The target is a Bacillaceae protein containing a resolvase/invertase-type recombinase catalytic domain. The site is mostly helical, a surface of aromatic and aliphatic side chains mixed with polar and charged ones.

Target sequence: MAFKKLPYKKALVVDVNGNLGHVSDLTEEFSIDIYSVFEIEDEEYKEVRRNIGLTLNFRELLSENDVDVIVVNSISDFSNFEQLFSLVHFFTFIKFNIVFANERIDTGKKQSLFEVLQYVQSSFSKAG

The binder is a nanobody, which starts as: EVQLVESGGGLVQAGGSLRLSCVASGITIRDNLLAWYRQPPGNERDWVATILKTVTGYADSVKGRFTVSRDNAKNTLYLQMNSLEPEDTATYYCWDNDDDIWGQGTLVTVSS

Co-folded model of the target and the binder:
């Protein structure tokens, strides 16, 4: 579904492969401030994802800084389904929606979350 | 009362199999995002597997050995664990994202 308006004000950007063109387009279009940009393979970020105590501290950090959404450039930037699934699971666990800027998909809608995961799983199965 | 109750844990030799169950009460889990986590002794709680409708995902360390599944009629989440290794020793927890609740955990000990 194309976005007419988004309710979000401040984003954490998760950078999958260095391509952020759609992130810039989305955040400028909807006036979303960028809190920080985290690389998906950053060792600090990976460690936060592994440890539930650090995960919950990270949730509190984002909330304290008024972050209300996660923005990712594109579903197509992911190298495999497990990478995408792990990221989606992590942010769902700490109660943040993910907006995929290129595809204009918001995981805050349960049907969209399922459709994203099913589509990507099918695409990687077909390629593999 | 809303709760998740895990069962099926125990002591098993390396190479063995166990099936864990997580029975939900007070809620219906059919369309919920559900997951298994595990906490090795003295360590953090780690993600193991997740299921949402027909989509499943697994941690690299368990892929090919563990299978998550759900029986909607029994309101129960399962984790089939095959080819168990000592590194799989942990307390296993089920989690329901939509209701943000955890079970109490079931201990799995894998001996060499």

All structures and binding effects described here are computed, and none is measured. Numbering runs sequentially along each chain and follows no antibody scheme. Every substitution is made in the binder, on the best design so far, which we call the template.

In the starting model, CDR2 lies against target Phe85, Leu113, Phe114 and Leu117, while CDR3 reaches target His89, Phe93, Lys95 and Lys110. The framework joins in around target Ile52 and His89.

We begin with D100Q, at a CDR3 aspartate that only grazes target Lys95. Predicted binding moves downward. The variant has no reliable pose, so we cannot read its contacts, but losing a negative charge near the lysine is a plausible cost.

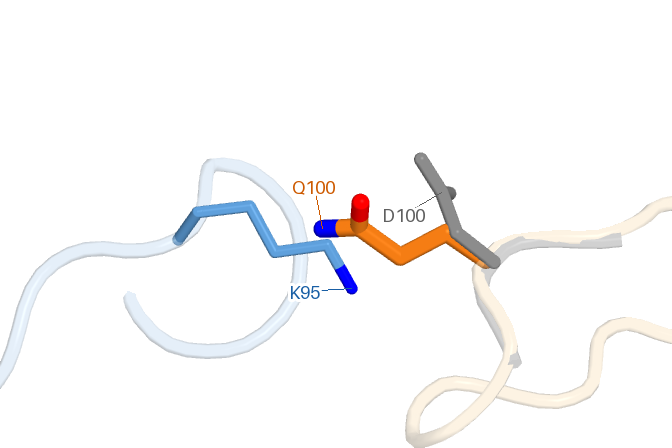
D100Q beside target Lys95, with the old side chain gray, the new one orange and the target blue. The close-ups each come from a single predicted structure, whose polar contacts are dashed; some don't hold up in repeat predictions, and the text doesn't count them.

G57Q adds a side chain to a CDR2 glycine in marginal contact with target Phe85. The prediction marks it as affinity-reducing. The complex is too uncertain to say whether the trouble is the added polar group or the loss of glycine's backbone freedom.

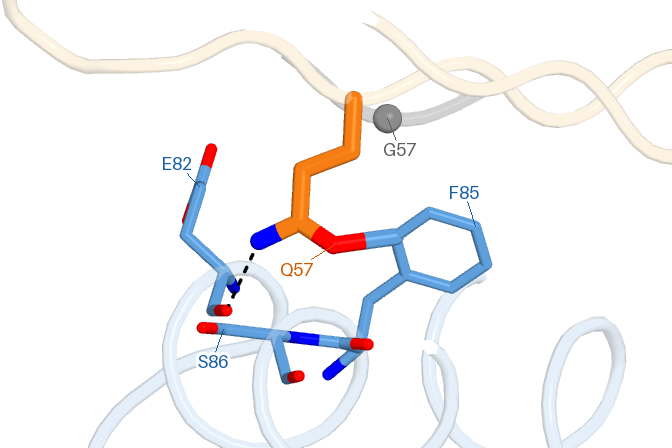
G57Q with target Glu82, Phe85 and Ser86.

The next design combines G57S, at that same glycine, with N97W. Asn97 in CDR3 hydrogen-bonds to target Lys95, partly through backbone. With this pair, affinity is expected to fall sharply. No convincing pose emerges. Tryptophan probably cannot reproduce the small amide's bonding, although the serine may share the blame.

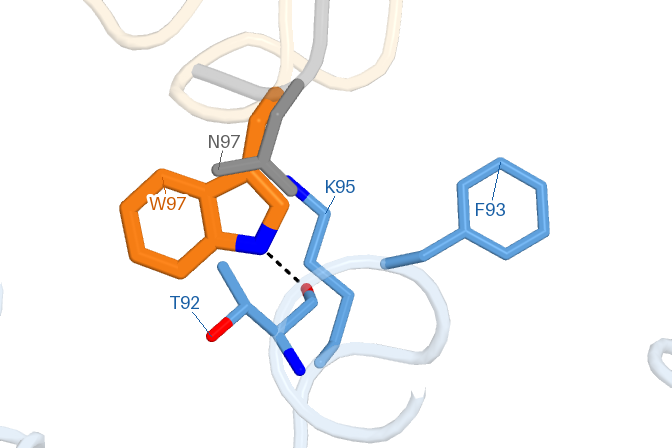
N97W with target Thr92, Phe93 and Lys95.

T50F comes with D100Y. Thr50 in CDR2 rests against target Phe85 and His89 and hydrogen-bonds to the histidine, while binder Asp100 skims target Lys95. Computed affinity is diminished relative to the template. The binding mode is unresolved, but the rings remove a hydrogen-bonding hydroxyl at 50 and a charge at 100, and either could matter.

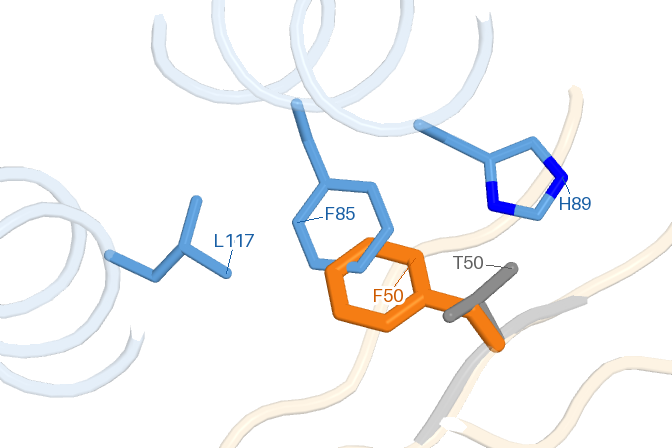
T50F with target Phe85, His89 and Leu117.

L52Y replaces a CDR2 leucine that sits against target Leu113 and Phe114. In this binder it is predicted to impair binding severely. The tyrosine cannot be placed with confidence. From this design alone, either its bulk or its hydroxyl could be at odds with the nonpolar patch.

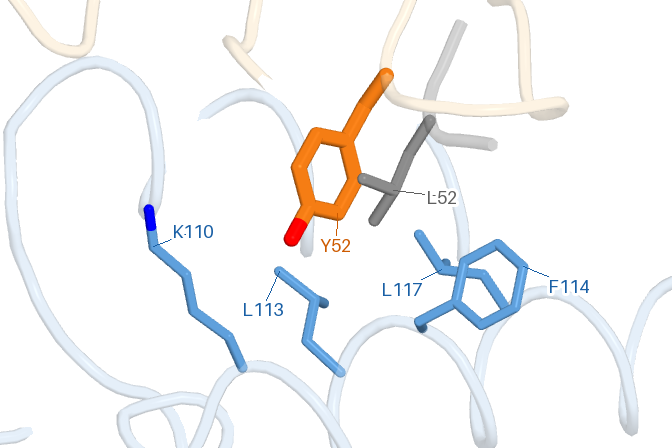
L52Y with target Lys110, Leu113, Phe114 and Leu117.

V55L and D98E each add a methylene. Val55 in CDR2 contacts target Phe114, Leu117 and Gln118, and Asp98 in CDR3 forms a salt bridge with target Lys110. Modelled engagement of the target wanes greatly, leaving no dependable pose. Leucine may fit poorly where the compact valine sits, but this design does not separate the substitutions.

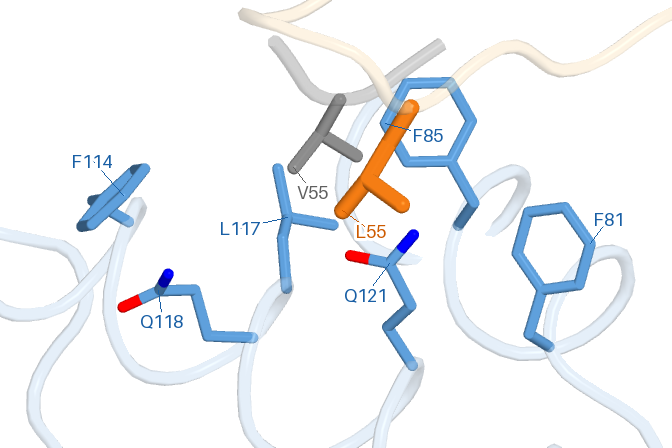
V55L with target Phe81, Phe85, Phe114, Leu117, Gln118 and Gln121.

G57Y puts a ring on the glycine that brushes target Phe85. Predicted binding moves in neither direction, and the template stays. The tyrosine lies against target Phe81, Phe85, Leu117 and Gln121 and hydrogen-bonds to the Leu117 backbone. Meanwhile, binder Tyr37 loses its hydrogen bond to target His89, binder Trp95 leaves that histidine, and binder Thr50 leaves target Phe85. The local gain seems to be paid for elsewhere.

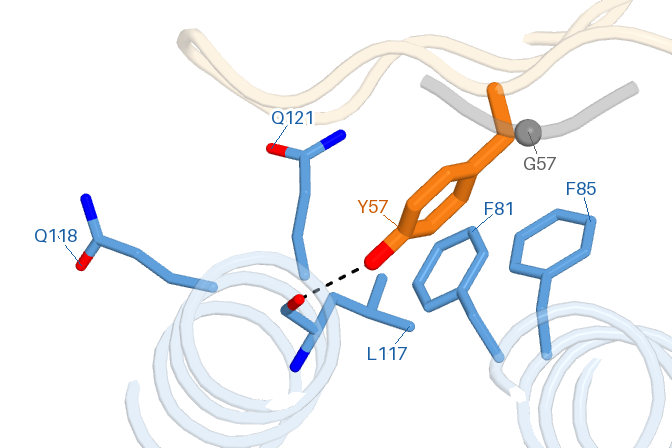
G57Y with target Phe81, Phe85, Leu117, Gln118 and Gln121.

N97Y with D98E alters both the asparagine bonded to target Lys95 and the aspartate paired with target Lys110. The combination is computed to be affinity-reducing. Disturbed contacts with the lysines are a reasonable guess, though there is no firm structure to check.

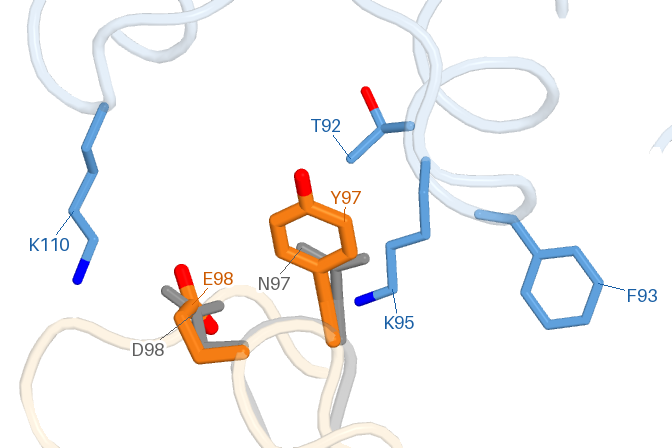
N97Y and D98E with target Thr92, Phe93, Lys95 and Lys110.

N97Y alone replaces the partner of target Lys95 and leaves binder Asp98 in place. Affinity is expected to decrease here too, again without a settled pose. The tyrosine is therefore enough to do harm, perhaps because it cannot make the short asparagine's hydrogen bonds.

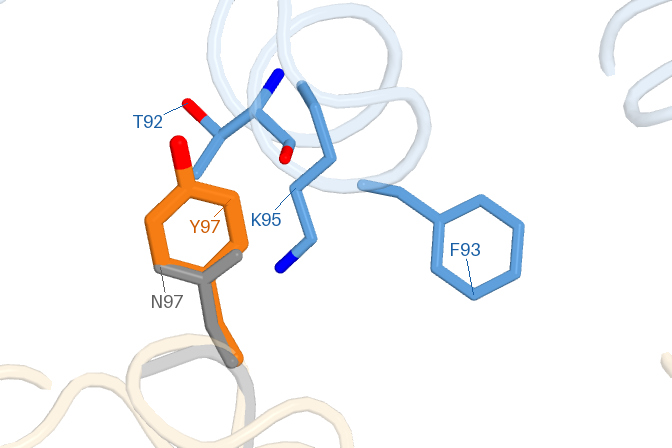
N97Y with target Thr92, Phe93 and Lys95.

D100R reverses the charge of the aspartate at the fringe of target Lys95. Predicted affinity ends up far below the template's. The model offers no trustworthy contacts, but repulsion from the lysine would explain why arginine fares worse than neutral glutamine.

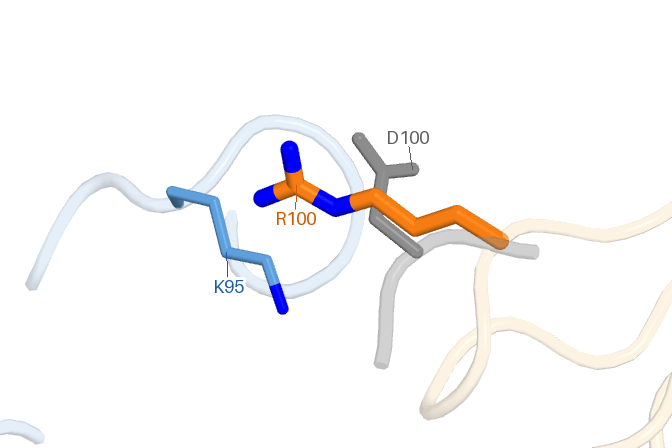
D100R beside target Lys95.

L33F enlarges a CDR1 leucine that only just reaches target His89, Thr92 and Leu113. Introducing it improves predicted binding, and this design becomes the template. The phenylalanine packs against those same residues, apparently filling space that leucine leaves open. In CDR2, Lys53 also gains a hydrogen bond to target Gln111.

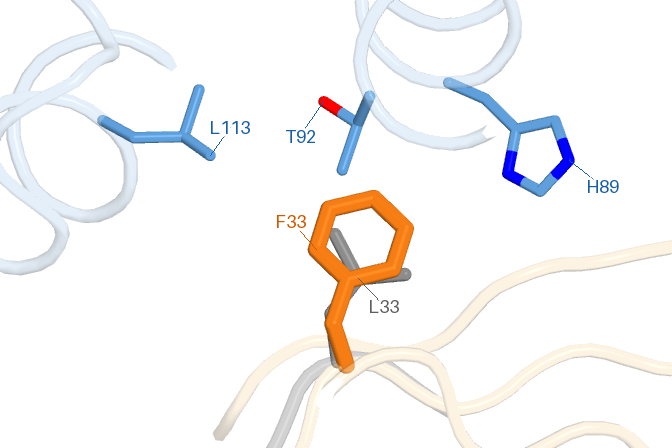
L33F with target His89, Thr92 and Leu113.

L52F returns to the leucine lying on target Leu113 and Phe114. Modelled engagement strengthens, and the substitution is carried forward with L33F. The ring keeps both contacts and adds target Lys110. This suggests that tyrosine's difficulty here is its hydroxyl, although L52Y is made on a different template.

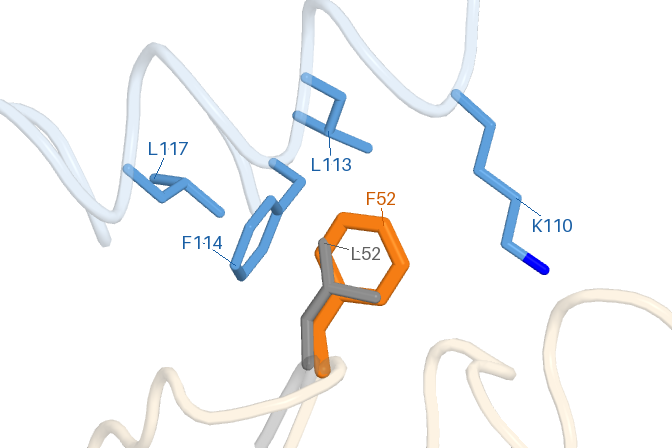
L52F with target Lys110, Leu113, Phe114 and Leu117.

N97D is now paired with D98E. In the template, binder Asn97 touches target Thr92 and hydrogen-bonds to Lys95, while binder Asp98 bridges to target Lys110. Affinity is expected to rise substantially, and both substitutions enter the template. Asp97 keeps the backbone hydrogen bond and forms a salt bridge with target Lys95, whereas Glu98 has no persistent partner.

The rest of the interface shifts as well. Binder Phe33 trades target His89 for Phe85 and Val88, binder Trp47 trades target Phe85 for Ser86, and binder Asp31 loses its backbone hydrogen bond to target Lys110. Adding charge at 97 with little change in shape is an attractive explanation, but neither substitution is tested alone.

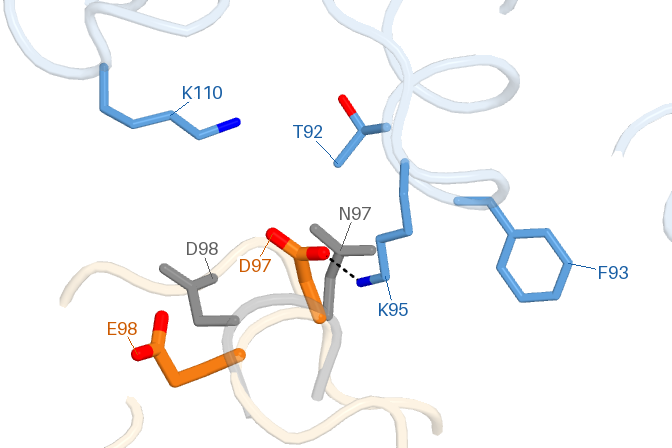
N97D and D98E with target Thr92, Phe93, Lys95 and Lys110.

F52G comes with D100L. Binder Phe52 now contacts target Lys110, Leu113, Phe114 and Leu117, and binder Asp100 rests against target Lys95. Predicted binding turns steeply downward, with no well-defined complex. Stripping away the ring's packing and removing an acid beside the lysine could both contribute.

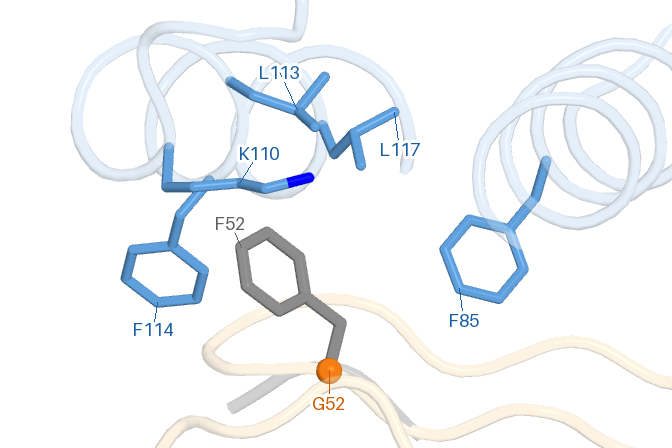
F52G with target Phe85, Lys110, Leu113, Phe114 and Leu117.

F33Y and T50N are made together. Binder Phe33 sits among target Phe85, Val88, Thr92, Lys110 and Leu113, while binder Thr50 touches target Phe85 and bonds to His89. The prediction classes the pair as strongly affinity-reducing. The pose is uncertain, but a hydroxyl may be hard to bury at 33, and asparagine may miss threonine's bonding geometry.

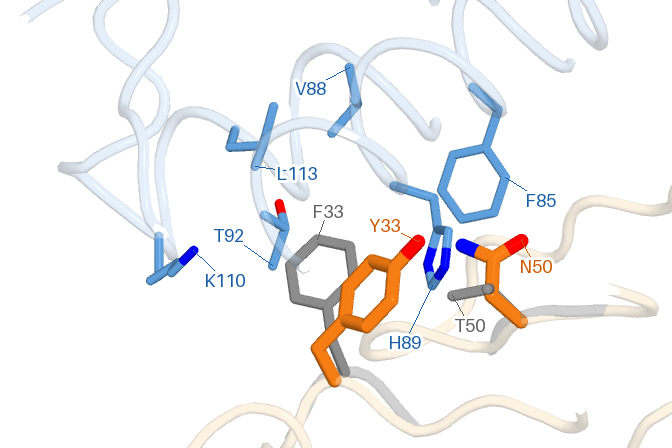
F33Y and T50N with target Phe85, Val88, His89, Thr92, Lys110 and Leu113.

F52Y with G57V changes the ring on target Leu113 and Phe114 and the glycine near target Phe85. Affinity is expected to drop a long way. No secure pose is found. The result fits the earlier suspicion of a hydroxyl at 52, though valine could also strain the loop.

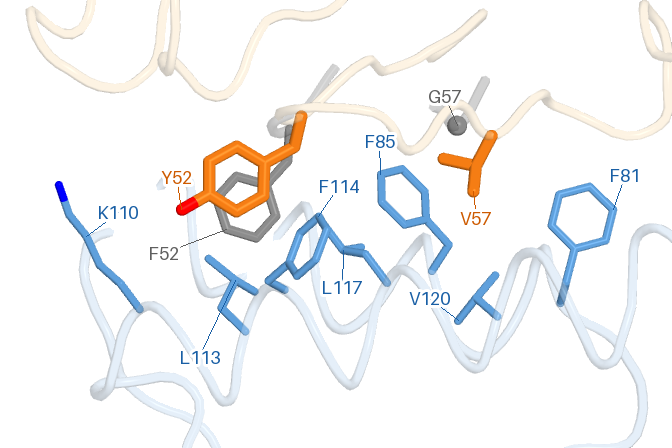
F52Y and G57V with target Phe81, Phe85, Lys110, Leu113, Phe114, Leu117 and Val120.

D97Q and D100Y replace the aspartates that respectively form a salt bridge with target Lys95 and lean against it. Computed affinity is greatly diminished against the template. New contacts cannot be assigned, but the loss of negative charge around the lysine is a likely cause.

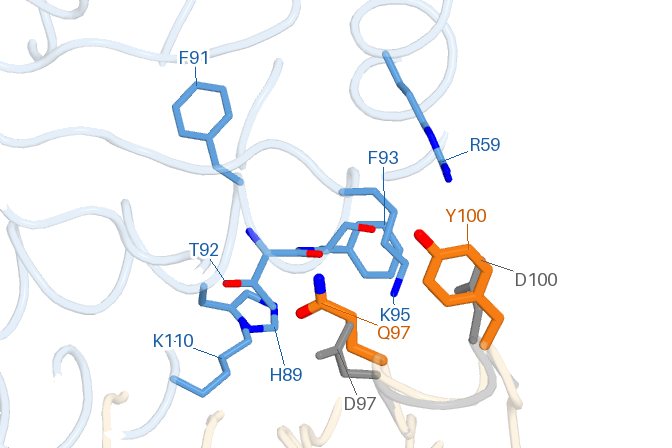
D97Q and D100Y with target residues including Thr92, Phe93 and Lys95.

W95K accompanies D100Q. Trp95 in CDR3 lies against target His89 and Phe93, and binder Asp100 against target Lys95. Together they are predicted to impair binding heavily, and the binder has no clear placement. D100Q is already unfavorable alone on the starting design, and exchanging a broad ring for a positive charge probably adds to the cost.

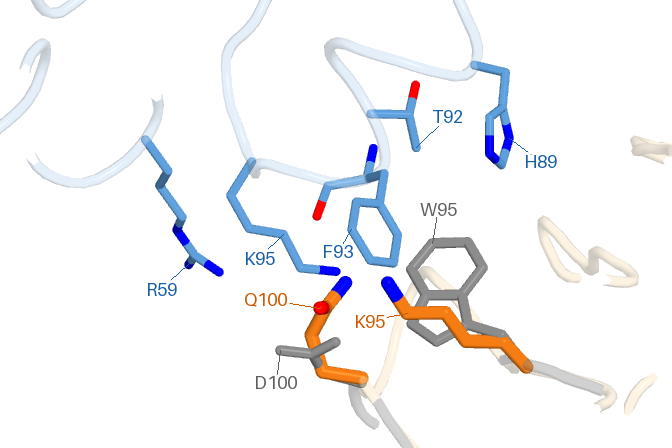
W95K and D100Q with target Arg59, His89, Thr92, Phe93 and Lys95.

F52Q with G57S changes the phenylalanine spanning target Lys110, Leu113, Phe114 and Leu117, along with the glycine beside target Phe85. Modelled engagement weakens drastically, with no credible pose. Glutamine is probably a poor substitute on this largely nonpolar patch, but G57S appears only in designs that fare badly and may contribute.

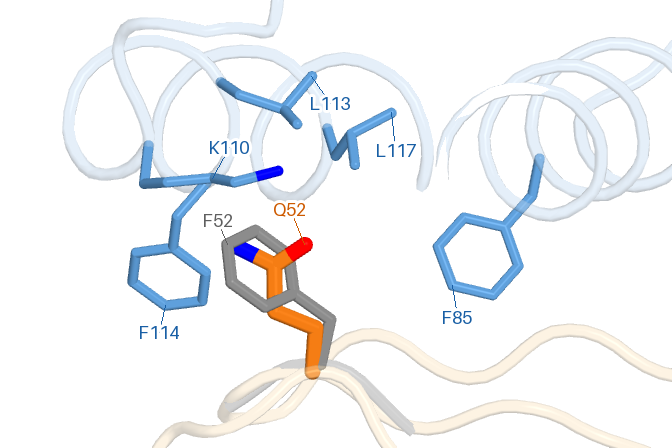
F52Q with target Phe85, Lys110, Leu113, Phe114 and Leu117.

The best design overall carries L33F, L52F, N97D and D98E. It is predicted to bind far better than the starting nanobody, and its interface is modelled with confidence.

Final sequence: EVQLVESGGGLVQAGGSLRLSCVASGITIRDNFLAWYRQPPGNERDWVATIFKTVTGYADSVKGRFTVSRDNAKNTLYLQMNSLEPEDTATYYCWDDEDDIWGQGTLVTVSS

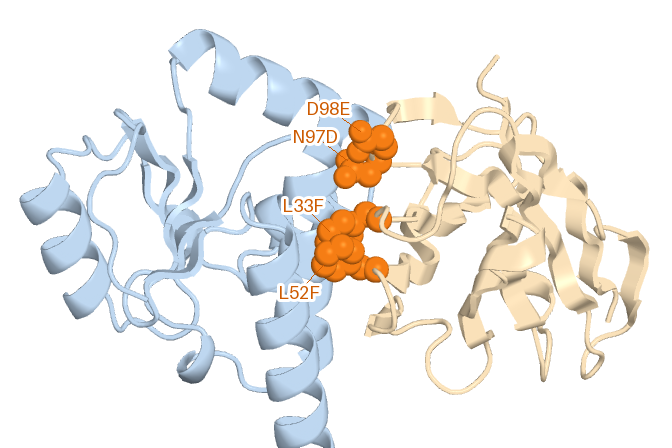
The whole final complex, with the target pale blue, the binder pale orange and the side chains that differ from the start as orange spheres.

For this target, the predictions favor nonpolar aromatic rings at binder positions 33 and 52. Phe33 covers the surface around target Phe85, Val88 and Thr92, and Phe52 covers target Leu113, Phe114 and Leu117. They also favor acids around target Lys95, with binder Asp97 making the salt bridge and Asp100 alongside. Binder Glu98 is carried with them, but its own value is unknown.

The remaining interface uses residues present from the start. Binder Tyr37, Trp47 and Thr50 hydrogen-bond to target His89, binder Trp95 and Trp102 meet target Phe93, and binder Val55 fits against target Phe81, Phe85 and Phe114. Binder Arg45, Lys53, Thr56 and Lys63 add polar links to target Ile52, Gln111, Gln121 and Glu82, respectively. Most of these positions are never varied, so their importance is inferred from contacts.

The predictions argue against tyrosine at 52, a bulky ring at 97, and glutamine or especially arginine at 100. Nothing tried at 57 improves on glycine, even when it adds contacts. On the weaker evidence of paired substitutions, they also favor avoiding tyrosine at 33, keeping the ring at 52, and leaving binder Thr50, Val55 and Trp95 as they are.